A histidine on a strand, flanked by a loop rich in methionine, isoleucine and lysine and by a leucine-rich helix, marks the site we are studying. The target is subunit IIA of a PTS sugar transporter from Treponema sp., and the binder is a helical miniprotein of 74 residues. All structures and binding outcomes here are predictions, with no measurements behind them.

Target sequence: MFLGKIFNPKAIKLDLESDFKDEVFEELIEVLVSSEPSLNRNEILFALQERERLMSTGIKKGVALPHCKIKGIQGVRGAIGVSQKGIEYNALDLNPVHLIFMIVASSEDSLGYLQVLKQLALILNERAFLQGILEQNTAVDVHELIKSYEKKMAEKKII

Starting binder: DDDDDFDDAIEILIKIYMLLAFLPDDGGDDDDEFEEIIDQADKIIKYIDRKELDDDDYDELFEALRELLRRLKR

A model of the two together, with the target as the first chain:
């Protein structure tokens, strides 16, 4: 249940083409489905939109964390999208979003879902992580950066 | 009912973690507050994970959760 497993290189798209929130949901859902074809596109899109209606998941610092729970799956999966141009996401700070972590979890594993969000909060709070991830040129390099920061956070907590 | 309380607590915890990504990491008071909120959220999660909670338990947890949210939304 660690971030490196959830956001493997196939789940990372550095050249998002979308301009708006709902477009980026569909674009990243295709990333998830390409790795796990049994996922239901329409179910995921509806769940993301319903959750987003409660409060924007576009937070600050150009980051969004769209997330939902769906039935009939096991565990947690995710996709990362990077948009250098920025997405009109209606973020809480009214700025464009450049980095998206999409999370789709089993409705039966709320605690595993919380653990993923906790780990993301830990690494996203590190200023160097945000700058570093936007500078990477390949999905593999993004994946390695995530793993290195997750390790740093685990060692810091242990100490 | 009780299932709704669990789901409500989970949603508040999700919001807490989303807002925690925003706290400045410049040292000083903000780092202490970040770690305090992480520690409190961890304690609440362990309670929810390990116990069958009744209505009074959830009332206490919701007060704690709302306080954490209030600190983050300043």
């Amino acid at each position: 249940m660690f971030l490196g497993k959830i956001f493997n290189p196939k789940a990372i798209k550095l050249d998002l083409e979308s301009d708006f929130k709902d477009e980026v949901f569909e674009e990243l859902i295709e990333v998830l489905v390409s790795s796990e074809p049994s996922l239901n596109r329409n179910e995921i899109l509806f769940a993301l939109q319903e959750r987003e209606r409660l409060m924007s998941t576009g937070i600050k610092k150009g980051v969004a964390l769209p997330h939902c729970k769906i039935k009939g799956i096991q565990g947690v999966r995710g996709a990362i999208g990077v948009s250098q141009k920025g997405i009109e996401y209606n973020a809480l700070d009214l700025n464009p979003v450049h980095l998206i972590f999409m999370i789709v979890a089993s409705s039966e594993d709320s605690l595993g879902y919380l653990q993923v969000l906790k780990q993301l909060a830990l690494i996203l709070n590190e200023r160097a992580f945000l700058q570093g991830i936007l500078e990477q040129n390949t999905a593999v390099d993004v994946h390695e950066l995530i793993k290195s920061y997750e390790k740093k956070m685990a060692e810091k907590k242990i100490i | 009912d009780d299932d709704d309380d669990f789901d409500d607590a989970i949603e508040i915890l999700i919001k807490i973690y989303m807002l925690l990504a925003f706290l400045p990491d410049d040292g000083g008071d903000d780092d202490d507050e970040f770690e305090e909120i992480i520690d409190q959220a961890d304690k609440i999660i362990k309670y929810i994970d390990r116990k069958e909670l009744d209505d009074d338990d959830y009332d206490e947890l919701f007060e704690a959760l709302r306080e954490l949210l209030r600190r983050l939304k300043r």

The binder's first helix runs across the site, placing Ile14 and Met18 against that histidine, the target's His67, and Tyr17 against the target's Leu114, Leu117 and Lys118. Its second helix adds contacts along the target's leucine-rich helix. Below, residues numbered under 50 are the binder's, and higher numbers are the target's unless stated otherwise. Each variant is compared with the parent sequence, the best design up to that point.

K15D/D49E makes predicted binding stronger. Lys15 rests against Met55, whereas Asp15 forms a salt bridge with Arg51. Glu49 keeps the contact that Asp49 makes with Leu111. Putting a negative charge in place of a positive one beside an arginine is the likeliest benefit, although the two replacements are not tested separately. This variant becomes the parent sequence.

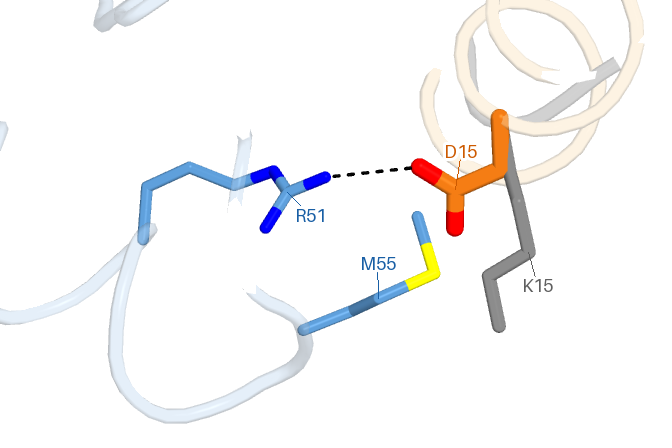
K15D near the target's Arg51 and Met55, with the old side chain gray, the new one orange and target residues blue. Here and below, any dashes link polar atoms that lie close in one sampled model; only those that persist from model to model count as bonds in the text.

The I10V/Y17D/F22N/L23Y variant's predicted binding falls far below the parent's, and the binder has no reliable placement. In the parent, Ile10 and Tyr17 cover Leu114, and Phe22 lies against the target loop at Ile59, Lys60, Lys61 and Val63. Exchanging two aromatic rings for small polar groups probably removes too much nonpolar surface.

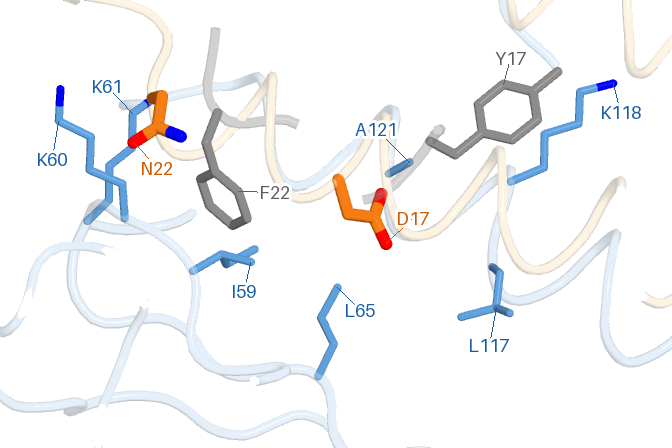
F22N and Y17D with the target's Ile59, Lys60, Leu117 and Lys118.

The D25L/D29E/I38F/L61I mutant should bind more avidly than its parent. Ile38 reaches only Leu122, but Phe38 spans Leu122 and Lys118, whose long hydrocarbon stem can support a ring. Leu25 gives up a salt bridge to Arg127, and neither it, Glu29 nor the binder's Ile61 holds a steady contact. The binder also shifts, with Glu11 pairing with Lys69, so Phe38 is only one candidate explanation. All four replacements carry forward.

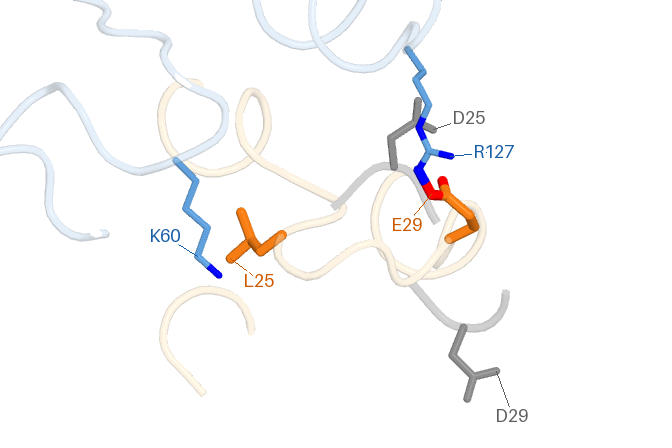
D25L and D29E near the target's Lys60 and Arg127, with the old binder superimposed on the new pose.

F6L/D15M/Y17Q/E49P makes modelled binding much weaker and leaves the pose uncertain. Methionine cannot reproduce the Asp15 salt bridge to Arg51, and glutamine lacks the ring that Tyr17 lays over Leu114, Leu117 and Lys118. Proline may also disturb the second helix. Any of these could contribute.

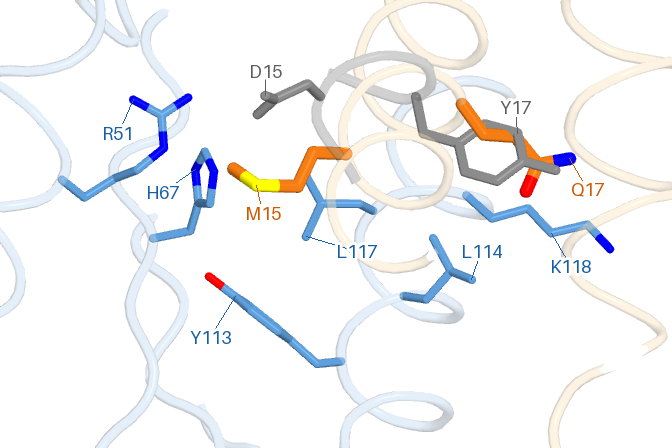
D15M and Y17Q with the target's Arg51, Leu114, Leu117 and Lys118, the variant superimposed on the earlier pose.

The P24Y/E29S/F34H variant's computed binding parallels the parent's. His34 loses the hold that Phe34 has on Ala121, Leu122 and Asn125, but Tyr24 now lies against Ala121 and Asn125, and Ser29 hydrogen-bonds to Asn125. The binder shifts and the Asp15 salt bridge opens. Gains and losses appear to cancel, and the parent is retained.

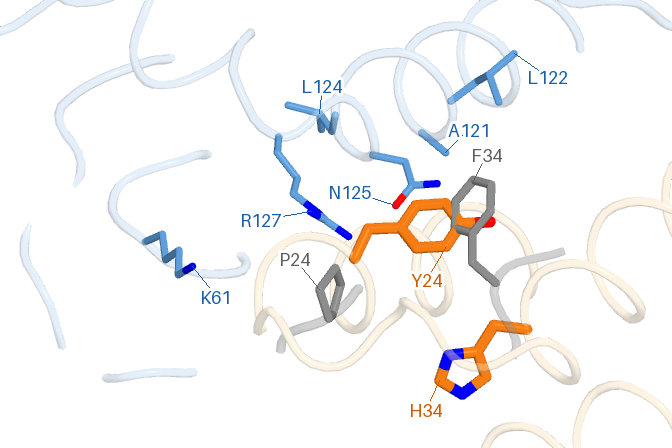
P24Y and F34H around the target's Ala121, Leu122 and Asn125.

The I10R/A21L/G27Y mutant should bind far less avidly, and no dependable pose emerges. Ala21 sits close against Ala121 and Leu124, where leucine may not fit. Arginine at position 10 brings a charge to a spot where isoleucine covers Ser110 and Leu114. Gly27 has no steady contact to lose, so the other two replacements are the more obvious suspects.

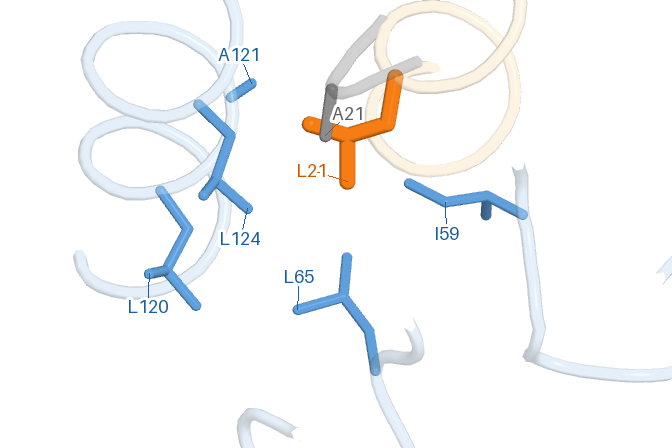
A21L among the target's Ile59, Leu65, Ala121 and Leu124.

L13A/Y17T/F38L makes predicted binding much weaker, again without a trustworthy pose. All three replacements shrink side chains facing the same target helix: Leu13 on Leu114, Tyr17 on Leu114, Leu117 and Lys118, and Phe38 on Lys118 and Leu122. Together they probably leave that greasy surface poorly covered.

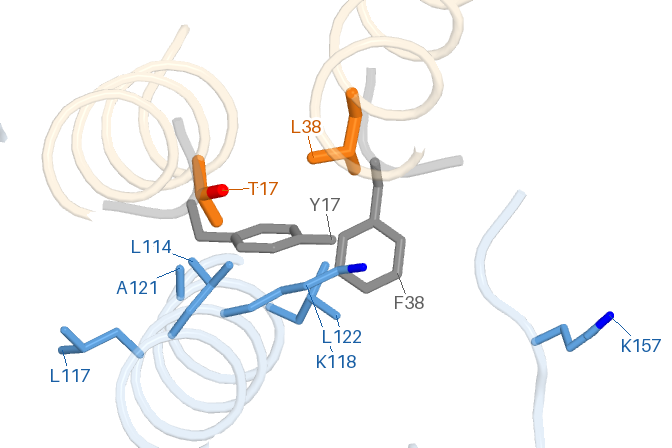
Y17T and F38L along the target's Leu114, Leu117, Lys118 and Leu122.

The M18P/L25D/F34A variant's modelled binding greatly underperforms the parent's. Met18 reaches Thr57, Leu65 and His67, while Pro18 touches only Leu65. Proline also lacks the backbone NH needed for helical hydrogen bonding, so it may distort the main binding helix. Ala34 loses the contacts of Phe34, and Asp25 only grazes Lys61 and Arg127.

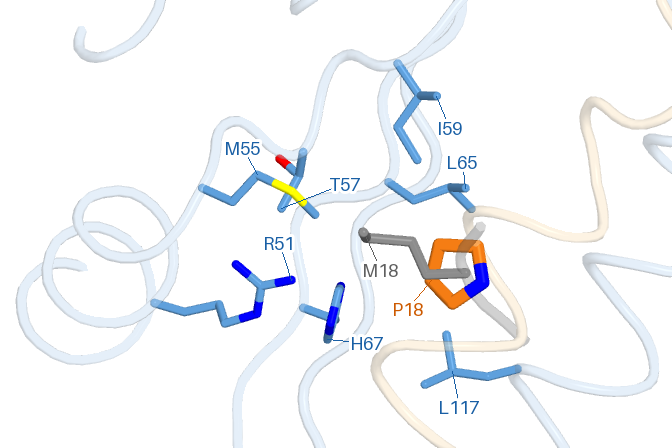
M18P beside the target's Thr57, Leu65 and His67.

The F6Y/D26G/F34A mutant should bind less avidly than the parent. Ala34 again leaves Ala121, Leu122 and Asn125 without the ring that covered them, a plausible cost. Tyr6 meets Ser110 where Phe6 met Leu111, and position 26 has no steady contact in either form. The binder moves as well, breaking the salt bridge between Glu11 and Lys69.

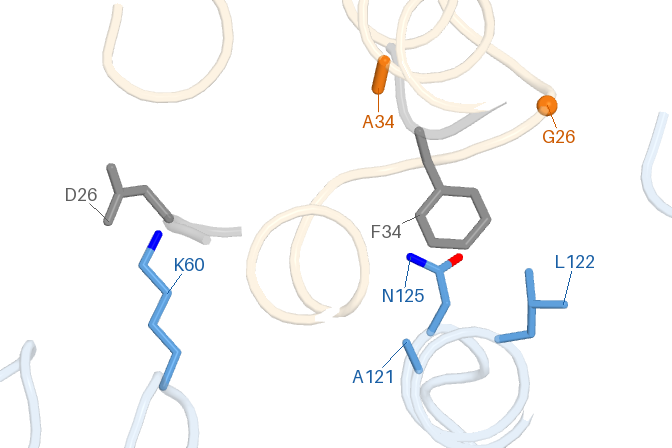
F34A and D26G with the target's Lys60, Ala121, Leu122 and Asn125.

I10L/L13M/F22D makes computed binding weaker. Asp22 still touches Ile59 and Lys60 and adds a hydrogen bond to the Lys60 backbone, but it cannot reach Val63 and Leu65 as phenylalanine does. Leu10 loses Leu114, while Met13 keeps it. One new hydrogen bond apparently does not repay the lost nonpolar contacts.

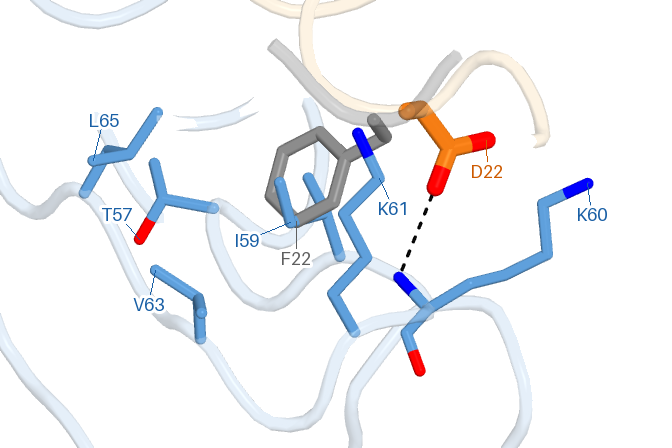
F22D against the target's Ile59, Lys60, Val63 and Leu65.

The P24D/F38I/I45L/E49A variant's predicted binding underperforms the parent's. Ile38 only brushes Leu122 and no longer covers Lys118. Leu45 keeps the Leu114 contact, Ala49 rests on Leu111, and Asp24, like proline, hardly meets the target. The clearest loss is therefore the ring at position 38.

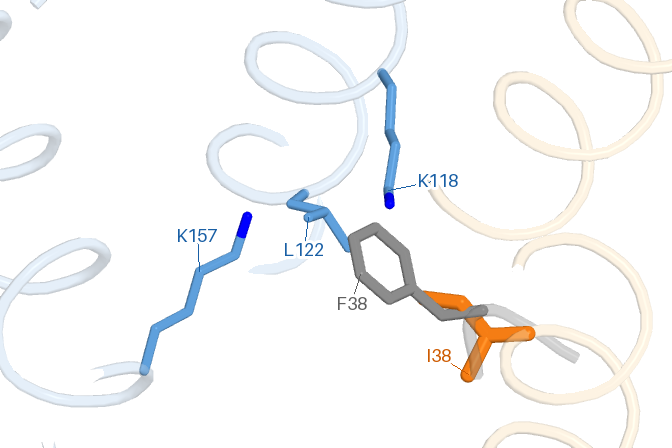
F38I beside the target's Lys118 and Leu122.

The L13I/I14A/L19H mutant should bind more avidly. His19 settles against Met55 and Ile59, which Leu19 only skims, and Ile13 preserves the Leu114 contact. Ala14 keeps Tyr113 but releases Leu114, while Ile10 gains Tyr113. A smaller residue at 14 may let the helix seat better, or the histidine ring may supply the gain. This variant is the new parent sequence.

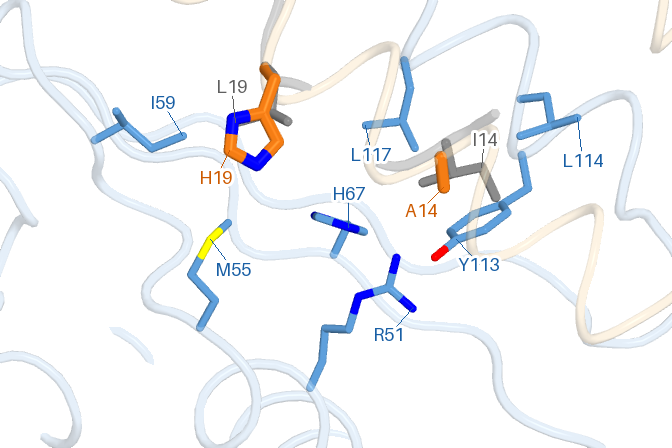
I14A and L19H with the target's Met55, Ile59, Tyr113 and Leu114.

F6Y/L23K makes predicted binding essentially no different. Tyr6 lies on Ser110 just as Phe6 does. Lys23 makes a firmer contact with Asn125 than leucine and a backbone hydrogen bond to Lys61, but elsewhere Met18 leaves His67 and Phe34 leaves Leu122. With no net gain, the parent stands.

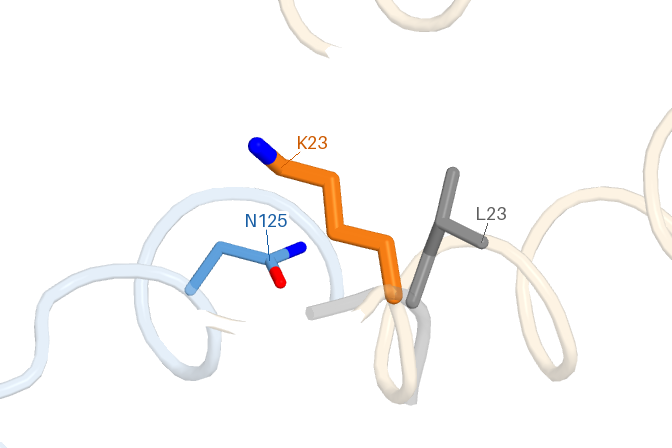
L23K next to the target's Asn125.

The D2L/P24G/A64T variant's modelled binding outperforms the parent's. The binder's positions 2 and 64 have no steady target contact, and Gly24, like Pro24, barely reaches the surface. The visible gain is next door, where Leu25 leaves Asn125 and nestles against Lys61, Val63 and Leu124. Exchanging rigid proline for flexible glycine may allow this adjustment. All three replacements enter the parent sequence.

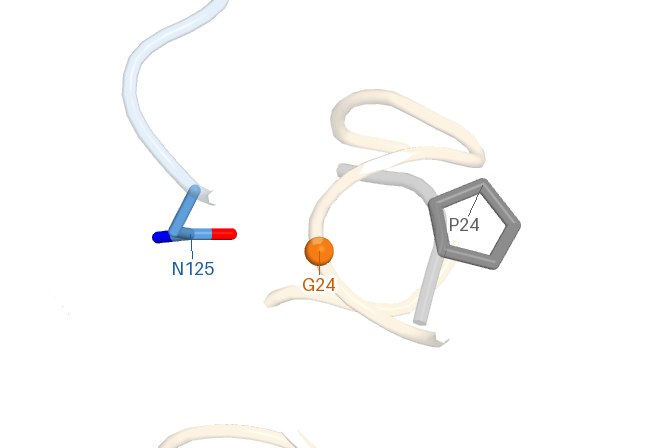
P24G near the target's Asn125, with the old binder superimposed on the new pose.

The A14V/F38L mutant should bind far less avidly. Val14 touches Leu114 and Leu117 as well as Tyr113, yet the binder shifts and Tyr17 loses Leu117. Leu38 gives up Lys118 and scarcely reaches Leu122. Valine may crowd the present arrangement, but earlier parents accommodate isoleucine there, so the loss of Phe38 may matter as much or more.

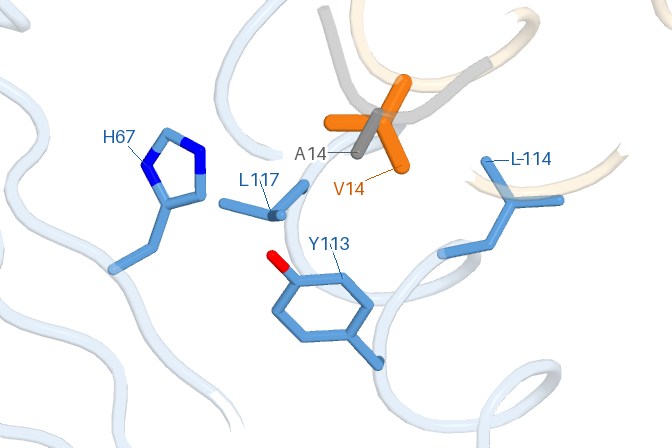
A14V facing the target's His67, Tyr113, Leu114 and Leu117.

I13E/Y17N/D31N/K73M makes computed binding weaker. Asn17 retains Leu117 and Lys118 but loses Leu114, and Glu13 sets a charge against that same leucine in place of isoleucine. Both changes suit a nonpolar patch poorly. The binder's positions 31 and 73 make little contact before or after.

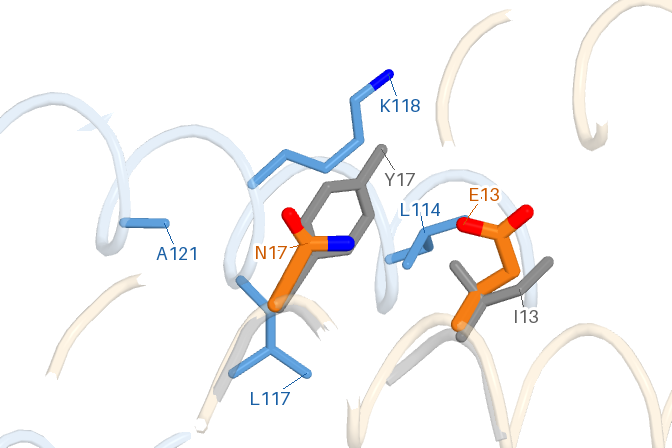
Y17N and I13E with the target's Leu114, Leu117 and Lys118.

The Y17F/L20Y/D26E variant's predicted binding underperforms the parent's. Phe17 keeps all three of tyrosine's partners, Glu26 keeps the salt bridge that Asp26 now makes with Lys60, and Tyr20 adds contacts with Ala121 and Asn125. These contacts do not explain the decline. Elsewhere, Met18 loses Leu65 and His67, which suggests that the larger Tyr20 or the missing hydroxyl at 17 alters how the helix sits.

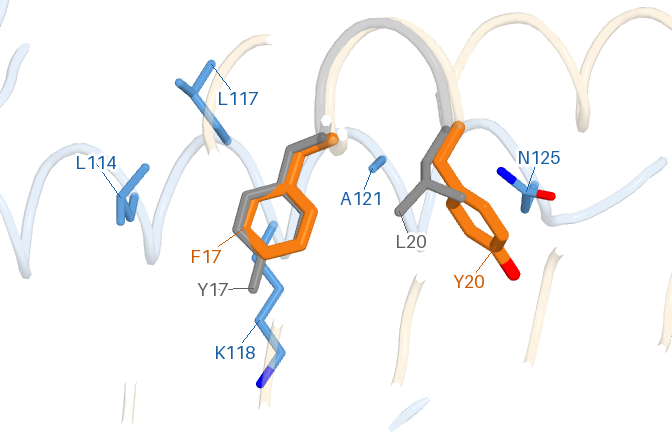
Y17F and L20Y along the target's Leu114, Leu117, Lys118, Ala121 and Asn125.

The best design overall is thus the D2L/P24G/A64T variant, which also inherits K15D/D49E, D25L/D29E/I38F/L61I and L13I/I14A/L19H. It is predicted to bind far more strongly than the starting design, with a confidently modelled interface.

Final binder: DLDDDFDDAIEIIADIYMHLAFLGLDGGEDDDEFEEIFDQADKIIKYIERKELDDDDYDEIFETLRELLRRLKR

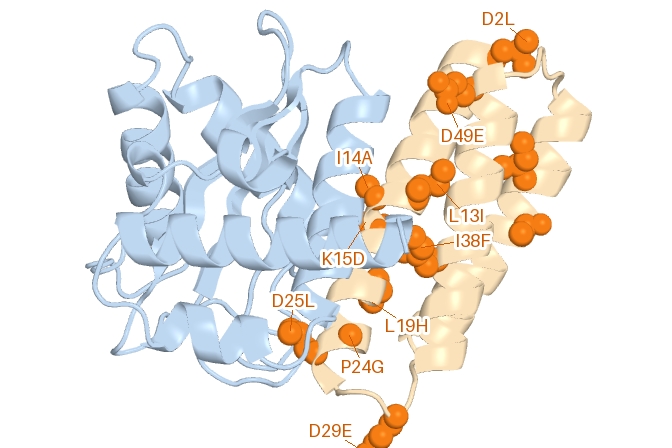
The final complex, with the target pale blue, the binder pale orange and side chains that differ from the start shown as orange spheres.

What does this target want? The predictions favor broad nonpolar coverage of its leucine-rich helix: Ile10, Ile13 and Ile45 around Leu114, Tyr17 across Leu114, Leu117 and Lys118, and phenylalanines at 34 and 38 over Leu122. On the loop and strand side, they favor Met18 against His67, His19 against Met55 and Ile59, an aromatic ring at 22, and Leu25 beside flexible Gly24. The best design keeps small alanines at 14 and 21, facing Tyr113 and Ala121. Its acidic residues meet the target's positive charges: Glu11 with Lys69, Asp15 with Arg51, Asp26 with Lys60 and Asp42 with Lys118.

The predictions disfavor small or polar substitutes for the rings at 17, 22 and 38, alanine at 34, charges against Leu114, bulk at 21 and proline at 18. Since every variant combines several replacements, these preferences remain inferences, best supported at positions 17 and 38, where the pattern recurs.